Researcher: The site on this EthD domain-containing protein has an aspartate on a strand, with hydrophobic side chains for neighbours.

The target sequence is: MMKMVDLLVRKDGMTHEEFEEYWLEEHSELAKELPGLRKYVTSVSKDPEKAGYDGVLELYFDSTADMKAAFDSEKGTEVMADAAEFIDTEQGPTLILDETVQLDDLD

The starting minibinder is: RSPVEVLLAFFSGTGSAEEAARVLAGLLNEGREALRSAMREAMRAGMTRRDFQVVFMYLRRFGDFVRITDEQRRMFRDVLDELTQ

The predicted pose of the binder on its target:
């Protein structure tokens, strides 16, 4: 399973709490509609000042091609435009990864 | 098609963000004057600060044809601020 991981910095003028609220309550509803999206995980930093990031985004797709098609779609453009409401668009590394689960004892 | 035409195609919904990002990367490589001129023309035609932020975010995330340097990031921000503030 492939995934995109993005380390997020909040938009200038926004508090960490406002970033969390917008992401979890506004943006996530739109982002869930990305075509081909298989899993969506939002992780909010417990200490953004120490970490240097406000959150970590994880998006799962069947392939890199599916991921690029999703972000090239009309919905993908809407999601990216909405992201600019709460994240710093110039910051945060993006990683495109193959995930291997080594242990899963959560269920 | 010219850089401005590609940017406006993205803005109008008739072109892809990937093509717009490729054009933006090319402008960053040409330098500050080329970037400023193209962005000014595109903004006069209706592109906003938000539209360029979206294109830059696409470039940063999915621009596997080029790696954006810190100097290019600062140049983009400086020109965007100049034209919108």
């Amino acid at each position: 399973m492939m995934k995109m991981v993005d380390l997020l910095v909040r938009k200038d003028g926004m508090t960490h709490e406002e970033f969390e609220e917008y992401w979890l309550e506004e943006h996530s509803e739109l982002a869930k509609e990305l075509p081909g999206l298989r899993k969506y995980v939002t992780s909010v930093s417990k200490d953004p000042e120490k970490a240097g990031y406000d959150g970590v985004l994880e998006l799962y797709f069947d392939s890199t091609a599916d991921m690029k098609a999703a972000f090239d779609s009309e919905k993908g453009t809407e999601v990216m435009a909405d992201a600019a409401e709460f994240i710093d668009t110039e910051q945060g590394p993006t990683l495109i990864l193959d995930e291997t689960v080594q242990l899963d004892d959560l269920d | 098609r010219s850089p401005v035409e590609v940017l406006l195609a993205f803005f109008s919904g008739t072109g892809s963000a990937e093509e717009a990002a490729r054009v933006l990367a090319g402008l960053l490589n040409e330098g500050r004057e080329a970037l400023r001129s193209a962005m000014r023309e595109a903004m006069r035609a209706g592109m906003t600060r938000r539209d360029f932020q979206v294109v830059f975010m696409y470039l940063r995330r999915f621009g596997d044809f080029v790696r954006i340097t810190d100097e290019q990031r600062r140049m983009f921000r400086d020109v965007l601020d100049e034209l919108t503030q």

Modeller: That aspartate is D6. The binder's helix 4 makes most of the starting contacts, with helices 2 and 5 contributing a few. All structures and binding effects here are computed, not measured. Each mutant is compared with the template, the best binder so far.

Researcher: Suppose the binder gets M57Q. What happens to binding?

Modeller: Predicted binding increases, and this becomes the template. On helix 4, M57 lies against the target's M80, A83, I87 and T89. Glutamine keeps M80 and T89 and adds a hydrogen bond to the M80 backbone. That bond plausibly outweighs the lost packing, although several neighbouring contacts shift too.

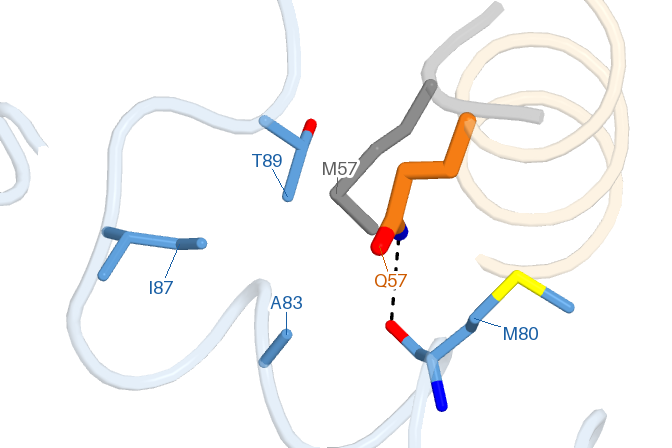
M57Q, with the old side chain gray, the new one orange, and target residues M80, A83, I87 and T89 blue. Only one of the repeated predictions is pictured each time, with dashes for its possible hydrogen bonds; only those that persist from model to model count as bonds in the text.

Researcher: What's the binding outcome of R61Y with F62Q?

Modeller: A large predicted reduction. In the template's helix 4, R61 forms a salt bridge with target D6 and touches M4 and T94, while F62 nestles among the target's M67, K68, F71 and I96. The mutant cannot be placed reliably, so I can only infer that giving up both the charge pair and the hydrophobic packing is costly.

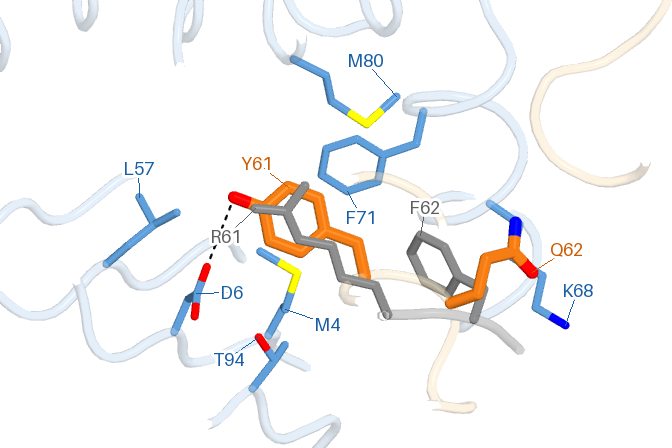
R61Y and F62Q, with target residues including M4, D6, K68 and F71.

Researcher: Is the Q53V, V54L, R73A mutant worse at binding than the template?

Modeller: Yes, it is predicted to be far worse. On helix 4, Q53 only grazes the target, but V54 sits against target T77, M80 and A81. R73, on helix 5, rests on target E90. Leucine might crowd the valine's space, but three mutations and no dependable pose leave the cause open.

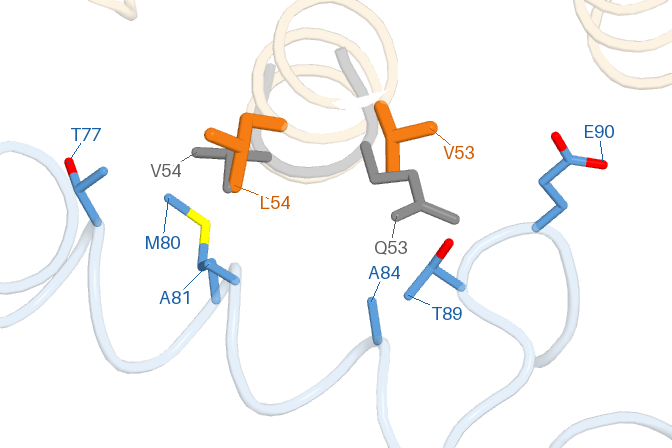
V54L and Q53V, with target T77, M80, A81, A84, T89 and E90.

Researcher: If A17V and R60K go in, what happens to binding?

Modeller: Modelled binding increases greatly, and both join the template. On helix 2, A17 has a backbone hydrogen bond to target D72, whereas valine just brushes F71 and D72. On helix 4, R60 bonds to target T94 and the backbone of T89 and Q91. Lysine bonds to the backbone of T89, Q91 and G92, and its compact charged tip may suit that loop's carbonyls. Binder Y58 and R73 also gain hydrogen bonds, and neither mutation can take the credit alone.

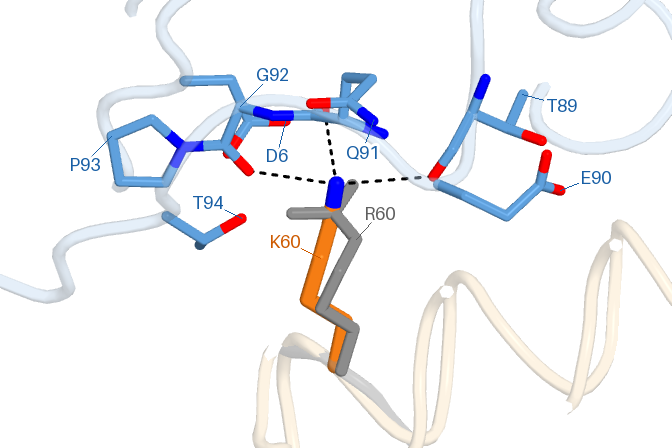
R60K, with target D6 and the stretch from T89 to T94.

Researcher: What's the outcome of R50E with R73L?

Modeller: A reduction in predicted binding. R50, on helix 4, pairs with target E85, and glutamate puts a like charge there instead. L73 still touches target E90 but cannot make arginine's hydrogen bond to its backbone. Both mutations remove positive charge facing acidic residues, which may explain the loss.

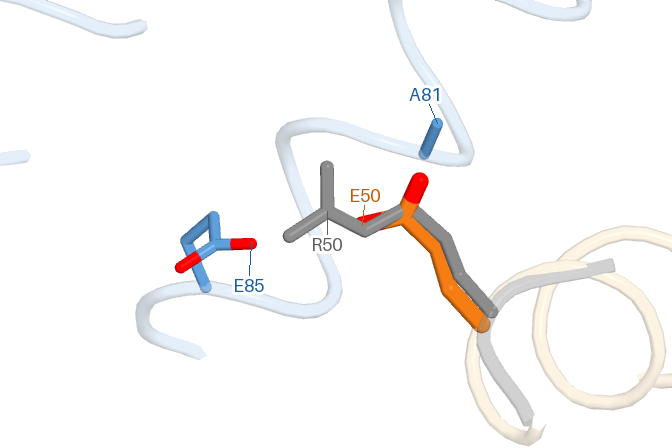
R50E, with target A81 and E85.

Researcher: Is the E18D, R61M, F62M mutant worse than the template?

Modeller: Yes, its computed binding is weaker. D18, on helix 2, keeps the salt bridge that E18 makes with target K68. M61 touches target M4 and F71 but has no charge for D6, and M62 retains only target K68 from the phenylalanine's contacts. The helix 4 losses look the likelier cause, though they aren't isolated here.

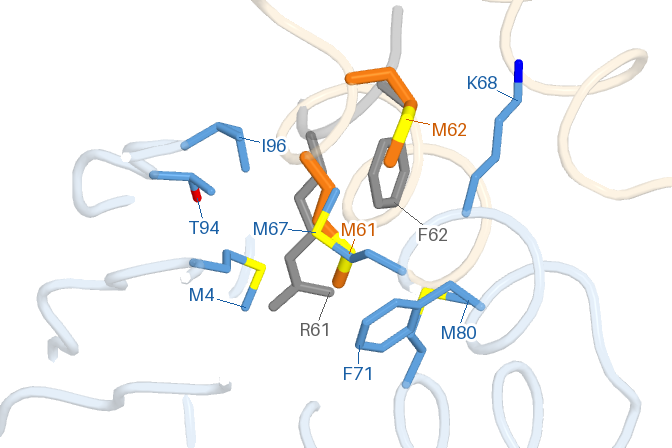
R61M and F62M, with target residues including M4, M67, K68, F71 and I96.

Researcher: What happens to binding with F56H, Y58F and R73L?

Modeller: It is predicted to decrease. On helix 4, H56 touches target E90 as phenylalanine does, and F58 keeps the ring packing while losing tyrosine's hydrogen bonds to target K68 and D72. L73 again gives up the bond to the target's E90 backbone. R73L recurs in weaker mutants, which is suggestive, but it has company each time.

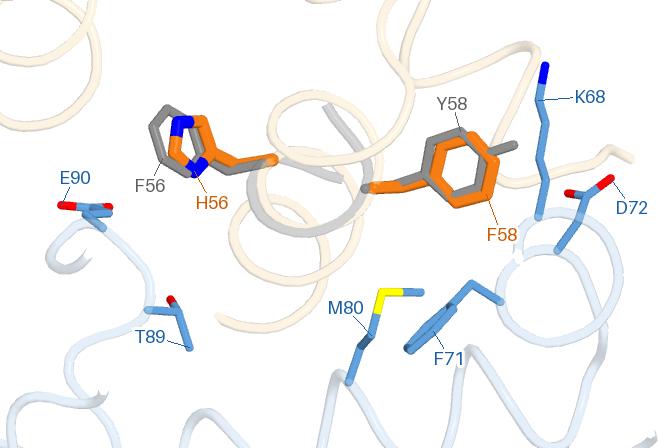
Y58F and F56H, with target K68, F71, D72, M80, T89 and E90.

Researcher: What's the binding outcome of E18Y with F56A?

Modeller: A large computed reduction. Y18 lies against target K68 and D72 and bonds to the K68 backbone, but the salt bridge goes. A56 loses the ring's contact with target E90. Binder Y58 also loses its hydrogen bonds, so the new contacts that binder S16 and V17 make with target D72 apparently don't compensate.

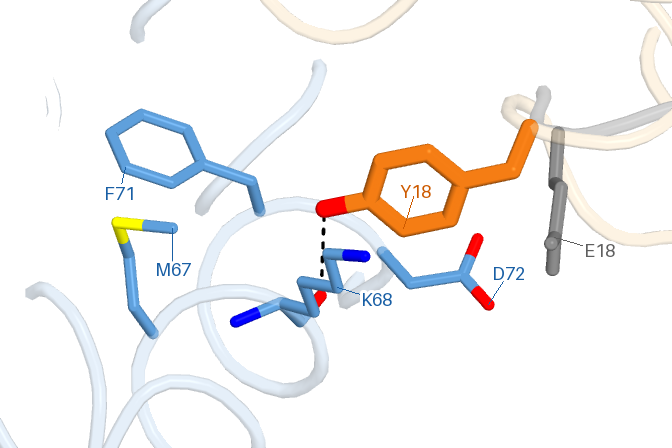
E18Y, with target M67, K68, F71 and D72.

Researcher: Is the V17Y mutant worse at binding than the template?

Modeller: Yes, far worse in the prediction. Valine hardly reaches the target, while tyrosine presses against target D72, T77 and M80 and hydrogen-bonds to T77. Those gains don't explain the result. Binder F62 loses touch with target I96, so the bulky ring may disturb how helix 4 is seated.

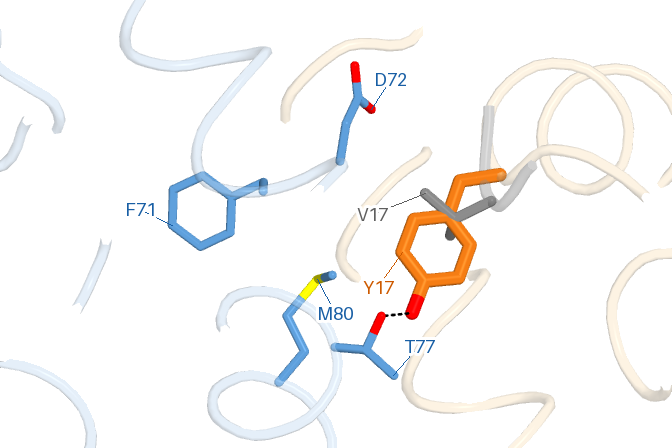
V17Y, with target F71, D72, T77 and M80.

Researcher: Suppose F56R and K60A are introduced. What happens?

Modeller: Predicted binding decreases sharply. R56 turns packing against target E90 into a salt bridge, but A60 loses all of lysine's bonds to the target's T89, Q91 and G92 backbone. Binder R73 and R77 lose polar contacts as well. My inference is that a new charge pair cannot replace that hold on the loop.

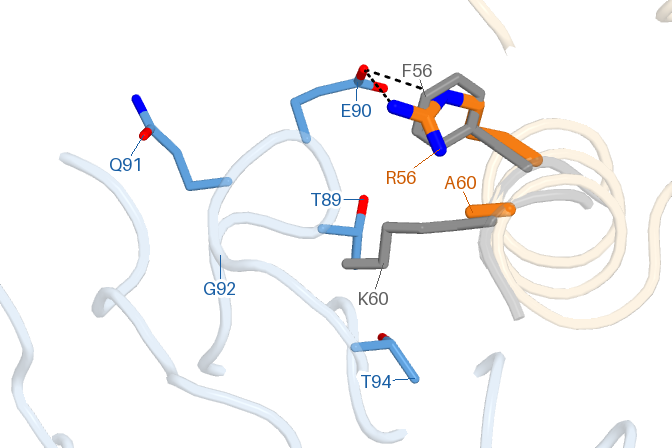
K60A and F56R, with target T89, E90, Q91, G92 and T94.

Researcher: What's the outcome of R50Q with R61L?

Modeller: A large reduction in modelled binding. Q50 trades the salt bridge with target E85 for hydrogen bonds to E85 and the A81 backbone. L61 preserves arginine's contacts with target M4 and T94 but cannot pair with D6. With that packing retained, the lost charge pairs are a reasonable suspect.

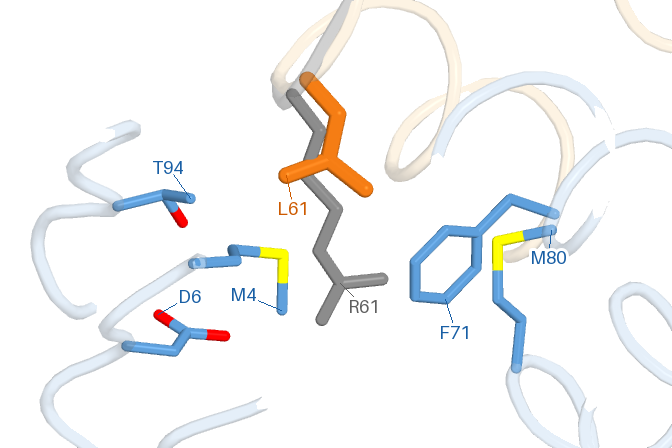
R61L, with target M4, D6, F71, M80 and T94.

Researcher: Is the K60E, F76A, R77G mutant worse than the template?

Modeller: Yes, it is expected to bind far more weakly, and no trustworthy pose emerges. In the template's helix 5, F76 touches target E90, and R77 forms salt bridges with target D12, D88 and E90. The mutations strip both side chains and put a negative charge where K60 meets backbone carbonyls. Glycine may also loosen the helix. Any of these could contribute.

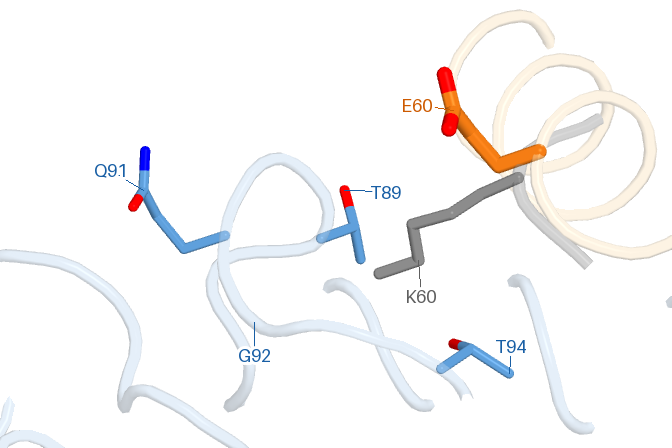
K60E, with target T89, Q91, G92 and T94.

Researcher: What happens to binding with E18N, R50T and Y58F?

Modeller: It is predicted to increase, and all three enter the template. N18 gives up the salt bridge with target K68, but removes a negative charge near target D72 and makes a backbone hydrogen bond to it. T50 keeps target A81 and loses E85. F58 lies against target K68, F71, D72 and M80 without tyrosine's hydrogen bonds. Relief of repulsion may help, though no mutation is isolated. Evidently the E85 salt bridge and the tyrosine hydroxyl are dispensable in this combination, so they may not explain the earlier losses.

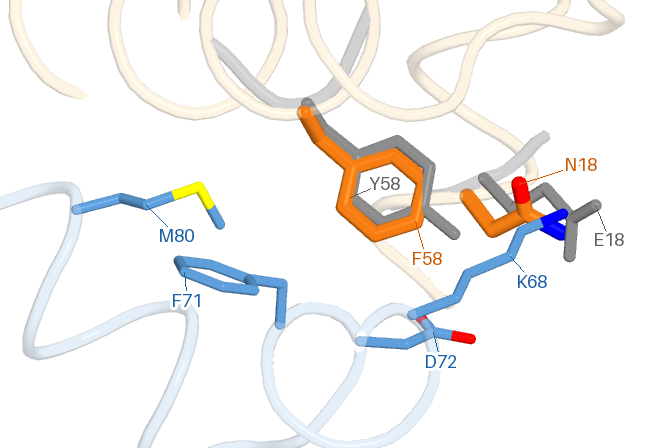
Y58F and E18N, with target K68, F71, D72 and M80.

Researcher: What's the binding outcome of F65D, R77M and D81R?

Modeller: A predicted reduction. Binder positions 65, in a loop, and 81, on helix 5, have no lasting target contact before or after. M77 touches target E90 but forfeits arginine's salt bridges with D12 and D88, the most visible candidate for the loss.

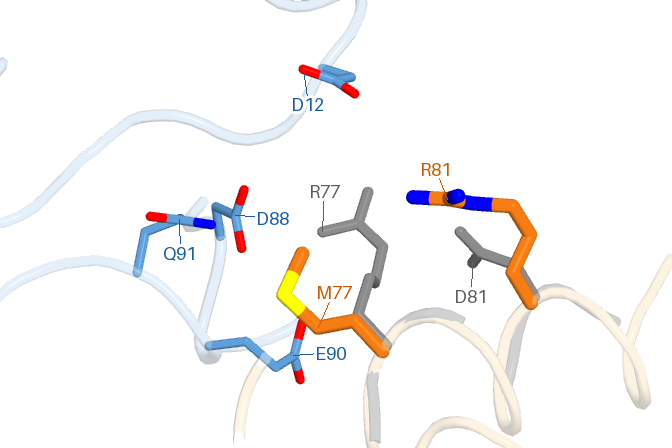
R77M and D81R, with target D12, D88, E90 and Q91.

Researcher: Is F65D alone worse than the template?

Modeller: No, their predicted binding is comparable, and the template stays. Neither side chain engages the target steadily. That points to R77M, D81R or both in the previous mutant.

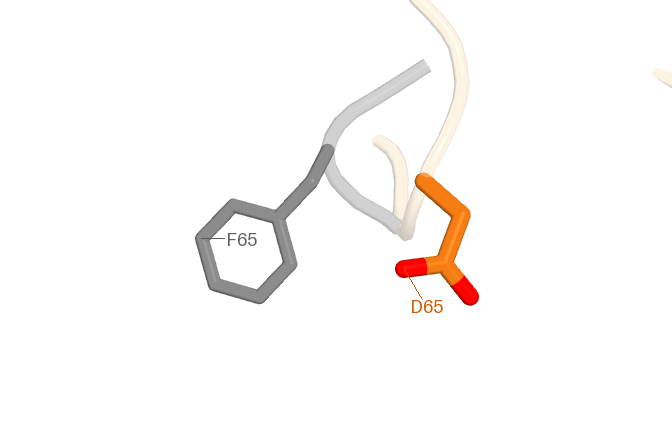
F65D, with no target residue near enough to be drawn.

Researcher: If R61I goes in, what happens to binding?

Modeller: Computed binding decreases. Isoleucine keeps target M4 and T94 and adds F71, but loses the salt bridge with D6. As a single mutation, it gives cleaner grounds for inferring that hydrophobic contact here doesn't replace a partner for the aspartate.

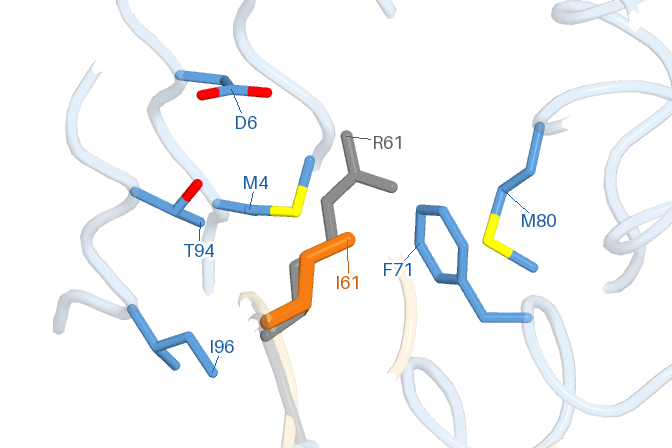
R61I, with target M4, D6, F71, M80, T94 and I96.

Researcher: What's the outcome of Q53E with D81R?

Modeller: A reduction in expected binding. E53 touches target A84 as glutamine does, but brings negative charge near target E90. Binder N18 and K60 lose their bonds to target D72 and G92, respectively. Repulsion is plausible, yet D81R, despite making no steady contact, is again in a weaker mutant and cannot be excluded.

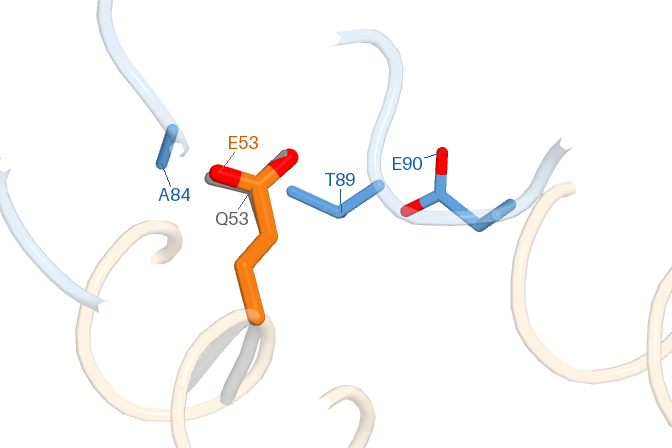
Q53E, with target A84, T89 and E90.

Researcher: Is the V54G, F62W, F76R mutant worse than the template?

Modeller: Yes, it is predicted to be far worse, and its placement is too uncertain to read contacts from. Glycine removes the side chain facing target T77, M80 and A81, tryptophan may overfill the space by target M67, F71 and I96, and arginine replaces the ring against target E90. Their effects can't be separated.

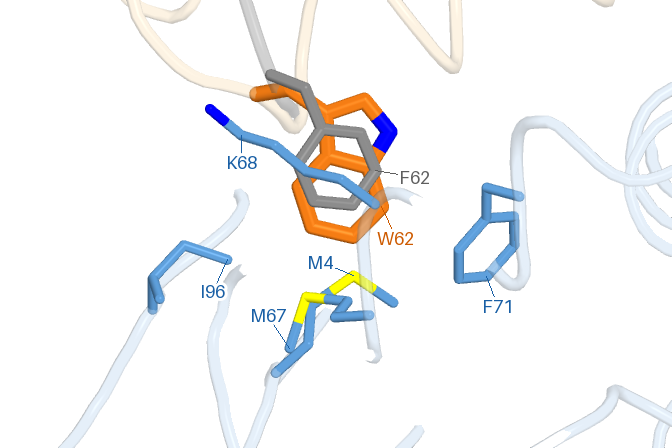
F62W, with target M4, M67, K68, F71 and I96.

Researcher: Which design is best overall?

Modeller: The one carrying A17V, E18N, R50T, M57Q, Y58F and R60K. It is predicted to bind far better than the start, with a confidently modelled interface.

Its sequence is: RSPVEVLLAFFSGTGSVNEAARVLAGLLNEGREALRSAMREAMRAGMTRTDFQVVFQFLKRFGDFVRITDEQRRMFRDVLDELTQ

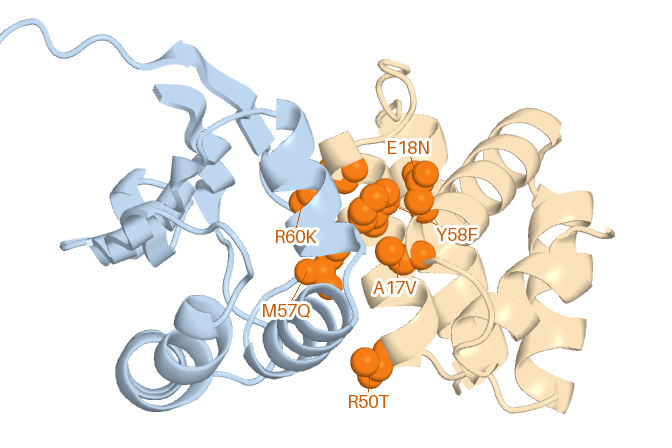
The whole final complex, with the target pale blue, the binder pale orange, and side chains that differ from the start as orange spheres.

Researcher: What does this target want from a binder?

Modeller: The predictions favor an interface carried by helix 4, with well-placed polar groups: glutamine at 57 for the target's M80 backbone, lysine at 60 for its T89, Q91 and G92 backbone, and arginine at 61 for its D6. Single mutations support the choices at 57 and 61, while the case for 60 rests on combinations.

Around these, and again judging from combinations, they favor valine at 54 and phenylalanines at 58 and 62 against the target's helical surface around F71 and M80. Binder F56, R73 and F76 cover target E90, and binder R77 pairs with target D12 and D88. Modest, neutral side chains serve at binder positions 17, 18 and 50, while loop position 65 tolerates aspartate.

The predictions argue against tyrosine at 17 and hydrophobic replacements at 61, even when they add contacts. More tentatively, they disfavor acidic residues at 50, 53 and 60, trimming 56 or 60 to alanine, and replacing the binder's V54, F62, R73 or R77.